User: Which surface of Rpo5, a subunit of archaeal DNA-directed RNA polymerase, does this antibody Fv cover?

Target: MAERLDPDVVLNHVLVPKHEVIDDEEEIEKILEELGVEKDDLPRIHTNDPVVVALSEKLGKRIKPGSLVKIVRDSPTAGKTVVYRVVTNPPE

Starting Fv: VH: EVQLQQSGTVLARPGASVKMSCKASGYTFTEYFMHWVKQRPGQGLEWIGTIFPGSGMTSYNQKFKGKAKLTAVTSASTAYMEVSSLTNEDSAVYYCTREDPSLSIDLAYWGQGTSVTVSS VL: DVLMTQTPLSLPVSLGDQASISCRSSQSLVGGNGDNYLEWYLQKPGQSPKLLIYKASNRYSGVPDRFSGSGSGTDFTLKISRVEAEDLGVYYCFQDLKGHTFGGGTKLEIK

The two are predicted to dock like this:
Amino acid sequence: MAERLDPDVVLNHVLVPKHEVIDDEEEIEKILEELGVEKDDLPRIHTNDPVVVALSEKLGKRIKPGSLVKIVRDSPTAGKTVVYRVVTNPPE
Amino acid sequence: EVQLQQSGTVLARPGASVKMSCKASGYTFTEYFMHWVKQRPGQGLEWIGTIFPGSGMTSYNQKFKGKAKLTAVTSASTAYMEVSSLTNEDSAVYYCTREDPSLSIDLAYWGQGTSVTVSS
Amino acid sequence: DVLMTQTPLSLPVSLGDQASISCRSSQSLVGGNGDNYLEWYLQKPGQSPKLLIYKASNRYSGVPDRFSGSGSGTDFTLKISRVEAEDLGVYYCFQDLKGHTFGGGTKLEIK
Repeated sequence: MAERLDPDVVLNHVLVPKHEVIDDEEEIEKILEELGVEKDDLPRIHTNDPVVVALSEKLGKRIKPGSLVKIVRDSPTAGKTVVYRVVTNPPE
Repeated sequence: EVQLQQSGTVLARPGASVKMSCKASGYTFTEYFMHWVKQRPGQGLEWIGTIFPGSGMTSYNQKFKGKAKLTAVTSASTAYMEVSSLTNEDSAVYYCTREDPSLSIDLAYWGQGTSVTVSS
Repeated sequence: DVLMTQTPLSLPVSLGDQASISCRSSQSLVGGNGDNYLEWYLQKPGQSPKLLIYKASNRYSGVPDRFSGSGSGTDFTLKISRVEAEDLGVYYCFQDLKGHTFGGGTKLEIK
């Protein structure tokens, strides 16, 4: 049996930034407007990425394609930075 | 073919616990969420919770926390639900159901149900 | 929590009639890709529920084309263009965008 990492271990590892899932269209549109970008301008993250899998397990459901993952990183020089990625299915 | 075979009818006493099973076949058991749904006689459907058998992670409807416990035995491709401290309110048919993530459907394939009757 | 309200609770029909069932959610069911995460299930007497429609309007495999789903946001409709005896039972709407919530059900039955 292959051993899986505990989702809390993956999400809380000191080298992994904080992550949050936004799955509501209205909230997503508000975020895009505030950033001044379109969704197609954002980098992607696949549904099978270890972080997305860990988030799905913690939420108790598959994260829907089109959701945003909010990544909050602490930088010693820049303070907190916020980056968003769009969840997508991997290519077939 | 995806199949979910559930354990048979249970007659139980108030205050007891029941553990029912859902044996999966036709797919890789560890890679899909398994959900559980309750239906009281003559009433609607109620989502209980889910397990990801590959990790054993669970998530519950707040109403069922402490009432239902979801587990899985991967070597047997079998999910289990234990319902504790039984009352008449726990008399129901309980379904296991598997997701189809390719279509973003959480409750795609259904077992036949396990009927639990709690006698007063 | 997302509340799901179905109307009517009971829908008496004659065979061959068109039937229409409404489902309303307390919050939008539109996900980030524009899909509506609303499903319809049929539970025939003595059987487990079976999926009919996913993402508001897509028929699941093997579902006859007399079933159609429509709607967006918070208002959804299931239509059956010509009711057959095998269509009788209880219909449930279901959302899985924000948690997991079933509607209360609509019983389709003969007049």

Expert: It covers a helix end and the following loop, from Ser56 to Pro65, plus an acidic stretch around Asp23. The heavy chain meets Glu57 and Arg62, while the light chain reaches Lys64 and the acidic stretch. Antibody residues carry H: or L: and are numbered sequentially along each chain; unprefixed residues are the target's. All structures and binding outcomes here come from computer modeling, not measurement.

User: H:Ser59 grazes Leu59 and Gly60, and H:Glu99 forms a salt bridge with Arg62. What is the net effect of H:S59A/H:E99Y?

Expert: A large predicted loss in binding, so the starting Fv remains the working design. No reliable pose emerges. Losing the charge partner of Arg62 is a plausible cause, though neither substitution is tested alone.

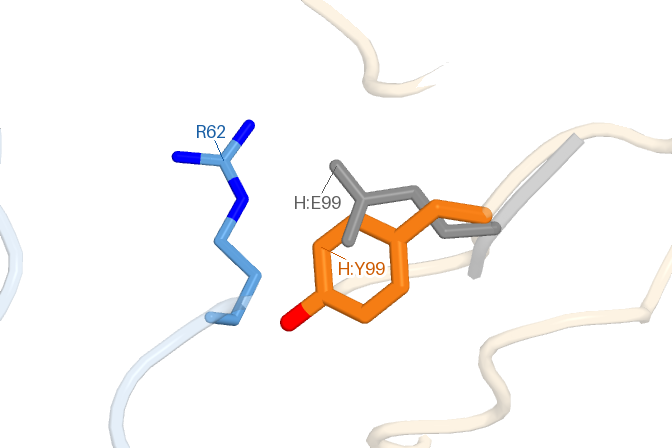
H:E99Y is overlaid on the earlier pose near Arg62, with the old side chain gray, the new one orange and target residues blue. The close-ups each come from a single predicted structure, whose polar contacts are dashed; the description keeps to bonds found in a majority of the models.

User: L:His100 rests against Lys61. What's the verdict on L:H100Q?

Expert: Favorable: stronger predicted binding, and this becomes the working design. Glutamine hydrogen-bonds to the backbone of Gly60. Its flexible amide probably suits this exposed loop backbone better than a ring does.

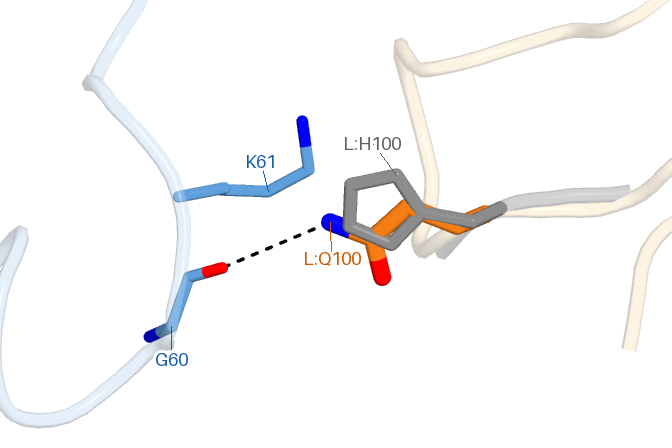
L:H100Q is shown with Gly60 and Lys61.

User: L:Asp96 now makes backbone hydrogen bonds with Lys61 and Lys64, L:Leu97 lies against Asp23 and Asp24, and L:Gln100 bonds to Gly60. Is L:D96Q/L:L97Y/L:Q100N deleterious?

Expert: Yes, in the prediction, so it is dropped. L:Gln96 still bonds to both lysines, L:Tyr97 to the Asp23 backbone, and L:Asn100 switches to Lys61. L:Val30 loses its backbone bond with Glu25. Removing a negative charge near lysines and shortening the amide that reached Gly60 may both cost something.

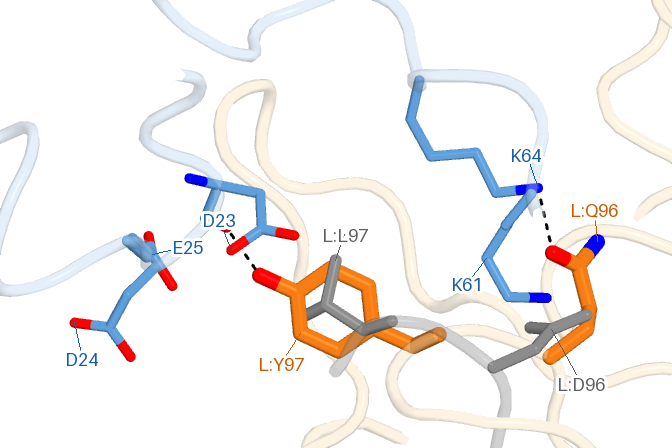
L:L97Y and L:D96Q appear with Asp23, Asp24, Glu25, Lys61 and Lys64.

User: H:Ser55 hydrogen-bonds to Glu57. What does H:S55Y do overall?

Expert: Predicted binding falls sharply, and serine stays. Tyrosine reaches the backbone from Arg4 to Asp6, but the hydrogen bond to Glu57 goes, as does the one between L:Gln100 and Gly60. The bulky ring seems to gain peripheral contacts at the expense of central ones.

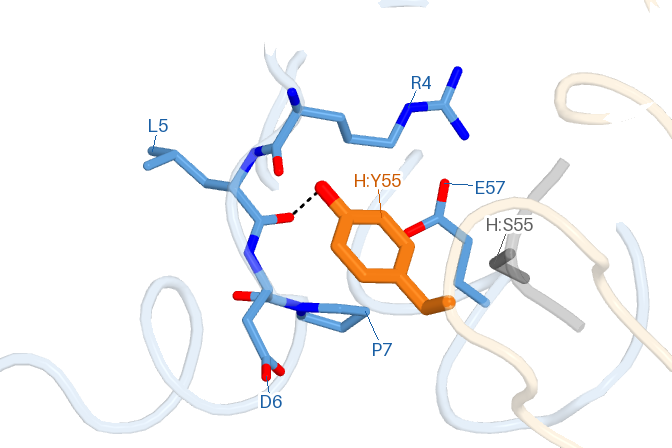
H:S55Y is shown with Arg4, Leu5, Asp6, Pro7 and Glu57.

User: Besides that serine's bond to Glu57, H:Asp106 has a salt bridge with Lys61. What's the verdict on H:S55G/H:D106P?

Expert: Unfavorable: weaker modeled binding, so neither is kept. Glycine only brushes Arg4 and Glu57, and proline makes no lasting contact. Each removes a polar interaction, so either could be responsible.

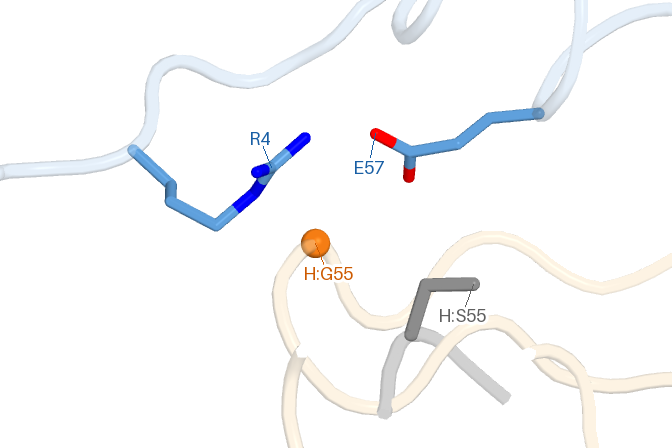
H:S55G appears beside Arg4 and Glu57.

User: H:Glu99 lies along Arg62 and pairs with its charge, while H:Ser104 hardly reaches Lys64. Does H:E99D/H:S104L harm binding?

Expert: No, it is predicted to help, and both enter the working design. Aspartate keeps the salt bridge, leucine settles against Arg62, and H:Ser59 gains a bond to the Leu59 backbone. Leucine may help by covering the hydrocarbon part of the arginine side chain.

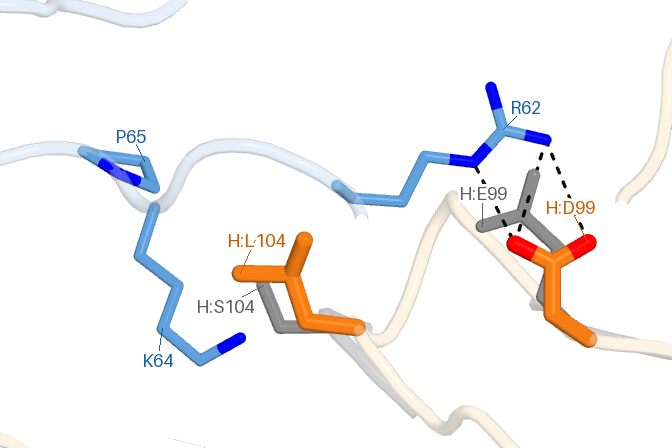
H:S104L and H:E99D are shown with Arg62, Lys64 and Pro65.

User: H:Phe52 leans on Glu57, and H:Ser55 bonds to it. L:Leu97 touches Asp23, Asp24 and Lys64, with a backbone bond to Lys61. What is the net effect of H:F52E/H:S55T/L:L97H?

Expert: A large predicted loss, and the variant is discarded. The model finds no dependable pose. A glutamate beside Glu57 could repel it, but the other substitutions may contribute.

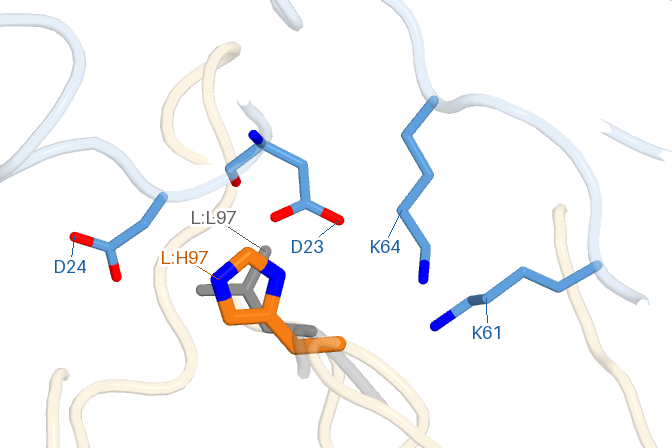
L:L97H appears with Asp23, Asp24, Lys61 and Lys64.

User: H:Asp99 forms the salt bridge with Arg62. How does the reversion H:D99E fare?

Expert: Indifferent: no real predicted change, so aspartate stays. Glutamate keeps the bridge and also lies against Arg62. Either acid apparently serves, which suggests that H:Leu104 supplied the earlier gain.

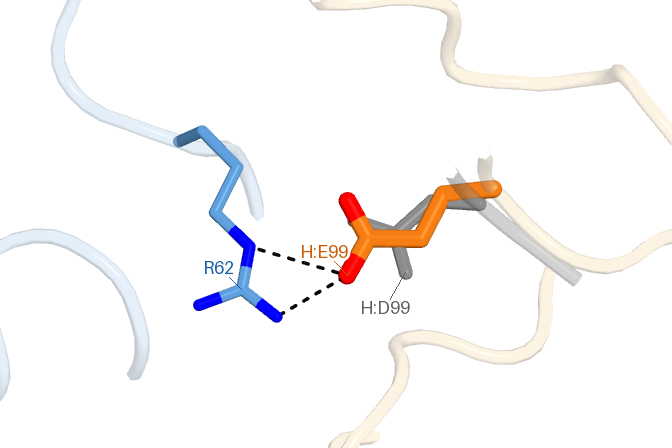
H:D99E is shown with Arg62.

User: H:Phe52 contacts Glu57, H:Met57 contacts Glu57 and Lys58, and H:Leu103 has no stable target contact. Is H:F52S/H:M57K/H:L103S deleterious?

Expert: No, it is computed to be advantageous and becomes the working design. H:Ser52 hydrogen-bonds to Glu57, H:Lys57 lies against Asp6, Pro7 and Glu57, and H:Ser103 stays clear of the target. H:Thr50 gains a bond to the Gly60 backbone, H:Ser59 switches to the Lys58 backbone, and H:Leu104 moves from Arg62 to Pro65. A small donor and a positive charge plausibly suit this acidic patch, though their shares cannot be separated.

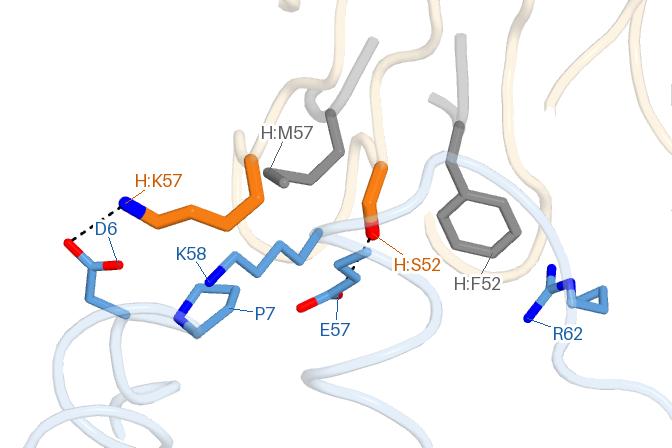
H:M57K and H:F52S appear with Asp6, Pro7, Glu57, Lys58 and Arg62.

User: H:Ser52 bonds to Glu57, and L:Asn33 rests on Pro65 and bonds to its backbone. What is the net effect of H:S52N/L:N33D?

Expert: Essentially none is predicted, and the working design stands. H:Asn52 preserves the bond to Glu57, while L:Asp33 only skims Pro65 and Gly66. Aspartate cannot donate to a backbone carbonyl as asparagine can, yet the loss is tolerated here.

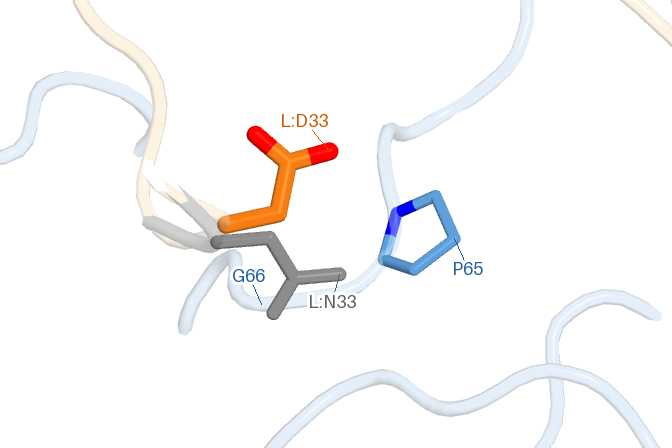
L:N33D is shown with Pro65 and Gly66.

User: What's the verdict on H:S52N alone, replacing that serine partner of Glu57?

Expert: Predicted binding is about the same, so serine remains. Asparagine touches and bonds to Glu57, although H:Phe33 loses contact with Gly60. Either small donor seems adequate.

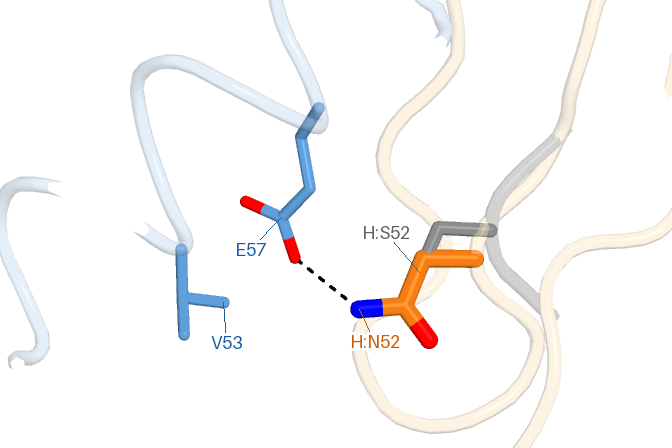
H:S52N appears with Val53 and Glu57.

User: The backbones of H:Glu31 and L:Gly32 bond to Arg62 and Lys39 respectively, and L:Asn33 bonds to Pro65. Is H:E31D/L:G32Q/L:N33L harmful?

Expert: Yes, modeled binding weakens, and it is set aside. H:Asp31 keeps its bond, L:Gln32 bonds to Lys39 and the Asp23 backbone, and L:Leu33 touches Pro65 and Gly66 without a hydrogen bond. The pose shifts, breaking the bonds from H:Thr50 to Gly60 and H:Ser52 to Glu57. Extra bulk in the light-chain loop may displace the heavy chain.

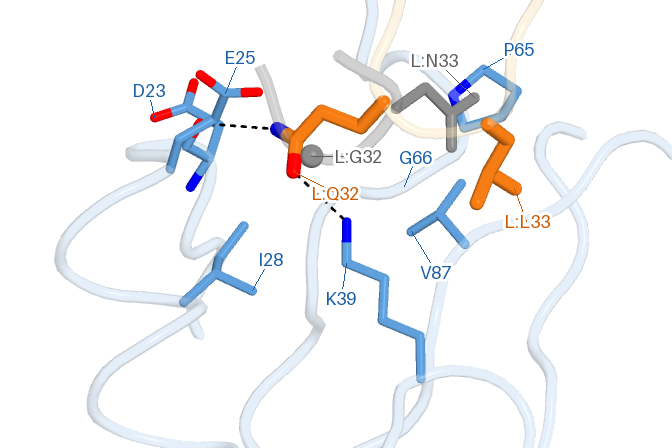
L:G32Q and L:N33L are shown with Asp23, Glu25, Ile28, Lys39, Pro65, Gly66 and Val87.

User: H:Ser102 makes no consistent target contact, while L:Asn33 has its bond to Pro65. What is the net effect of H:S102E/L:N33D?

Expert: A large computed loss, so neither is adopted. H:Glu102 finds no partner, and L:Asp33 touches Pro65 without bonding. The pose shifts, and H:Thr50 and H:Ser52 again lose their bonds. Since L:N33D is tolerated alongside H:S52N, it is unlikely to explain this alone.

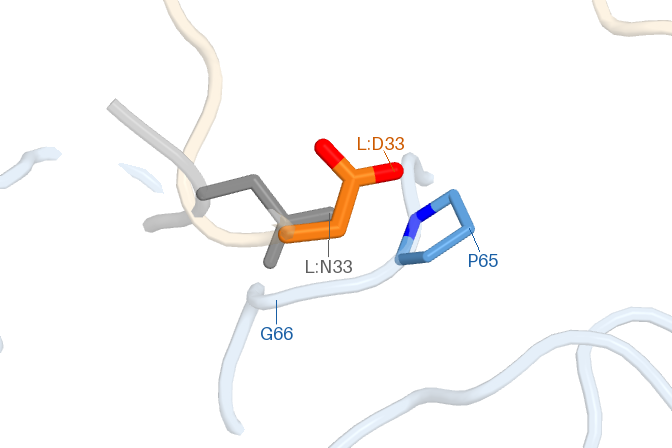
L:N33D appears beside Pro65 and Gly66.

User: What's the verdict on H:S52N/H:S102E, changing the serine bonded to Glu57 and the one with no steady contact?

Expert: No real change is expected, and the working design stays. H:Asn52 bonds to Glu57, and H:Glu102 remains unengaged. The preceding loss may therefore need both new acids together, or H:Asn52 may cushion each; the contacts do not settle it.

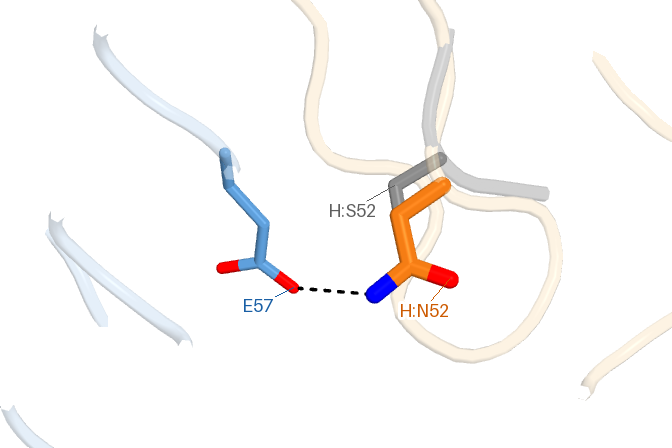
H:S52N is shown with Glu57.

User: L:Asn36 has no persistent contact with the target. Is L:N36S deleterious?

Expert: No, it is predicted to be neutral and is not carried forward. Serine also stays out of contact, which probably explains the tolerance, although H:Lys57 loses touch with Pro7.

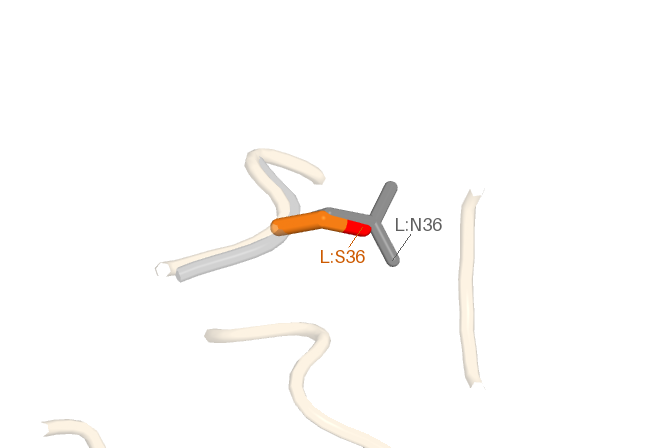
L:N36S is shown with no target residue close enough to draw.

User: H:Lys57 lies against Asp6, Pro7 and Glu57, H:Asp106 now just grazes Lys61, and L:Asn33 bonds to Pro65. What is the net effect of H:K57R/H:D106P/L:N33D?

Expert: A large predicted loss, leaving the working design unchanged. Arginine contacts Glu57 and Lys58, proline has no steady contact, and aspartate touches Pro65 without bonding. H:Pro101 leaves Arg62, L:Asp96 loses its backbone bond to Lys64, and L:Lys98 loses its salt bridge to Asp23. Proline may distort the third heavy-chain loop, but it is never tested alone.

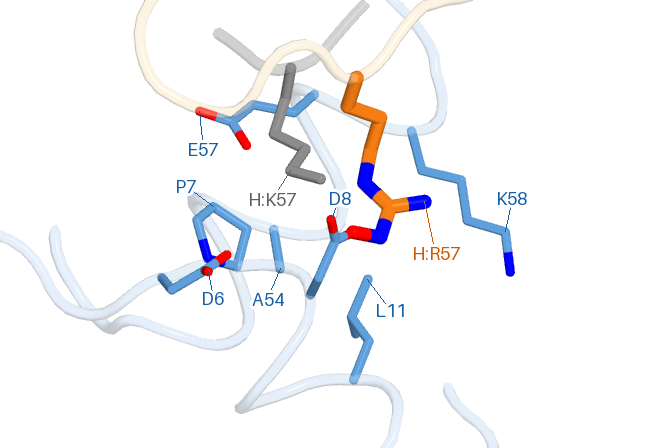
H:K57R appears with Asp6, Pro7, Asp8, Leu11, Ala54, Glu57 and Lys58.

User: Which design is best overall, and what does this target want from a binder?

Expert: The best carries H:F52S/H:M57K/H:E99D/H:L103S/H:S104L/L:H100Q. It has a confidently modeled interface and is predicted to bind far better than the start.

Its sequence: VH: EVQLQQSGTVLARPGASVKMSCKASGYTFTEYFMHWVKQRPGQGLEWIGTISPGSGKTSYNQKFKGKAKLTAVTSASTAYMEVSSLTNEDSAVYYCTRDDPSSLIDLAYWGQGTSVTVSS VL: DVLMTQTPLSLPVSLGDQASISCRSSQSLVGGNGDNYLEWYLQKPGQSPKLLIYKASNRYSGVPDRFSGSGSGTDFTLKISRVEAEDLGVYYCFQDLKGQTFGGGTKLEIK

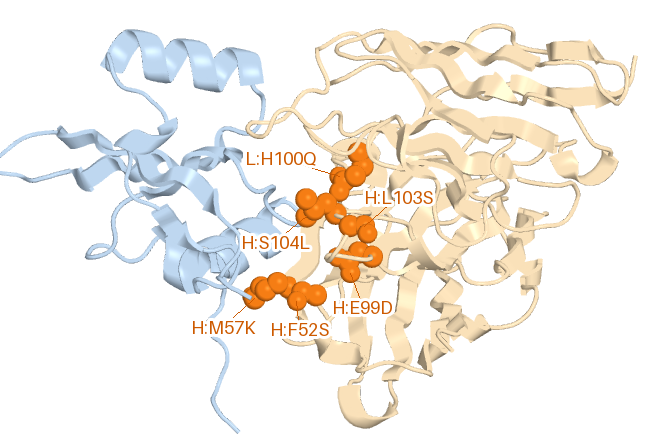
The whole complex shows the target in pale blue, the binder in pale orange and side chains that differ from the start as orange spheres.

The predictions favor matching the target's charges patch by patch: either acid at H:99 for Arg62, L:Asp96 for Lys64, and L:Lys98 for Asp23, Asp24 and Glu27. Around Glu57, they favor small hydrogen-bond donors, serine or asparagine at H:52 and serine at H:55, with H:Lys57 nearby.

The loop's backbone takes polar partners, with H:Thr50 and L:Gln100 at Gly60 and L:Asn33 at Pro65. Nonpolar cover comes from H:Phe33 across Ser56, Glu57 and Gly60 to Arg62, from H:Pro101 on Arg62, H:Leu104 on Pro65, and L:Leu97 beside Asp23 and Asp24.

The clearest thing to avoid is a bulky ring at H:55. On evidence from combined substitutions only, the predictions also disfavor losing the acid at H:99, placing an acid at H:52 or proline at H:106, enlarging L:32 and L:33, and pairing acids at H:102 and L:33. New contacts at the edge do not appear to repay the loss of bonds to Glu57 and Gly60.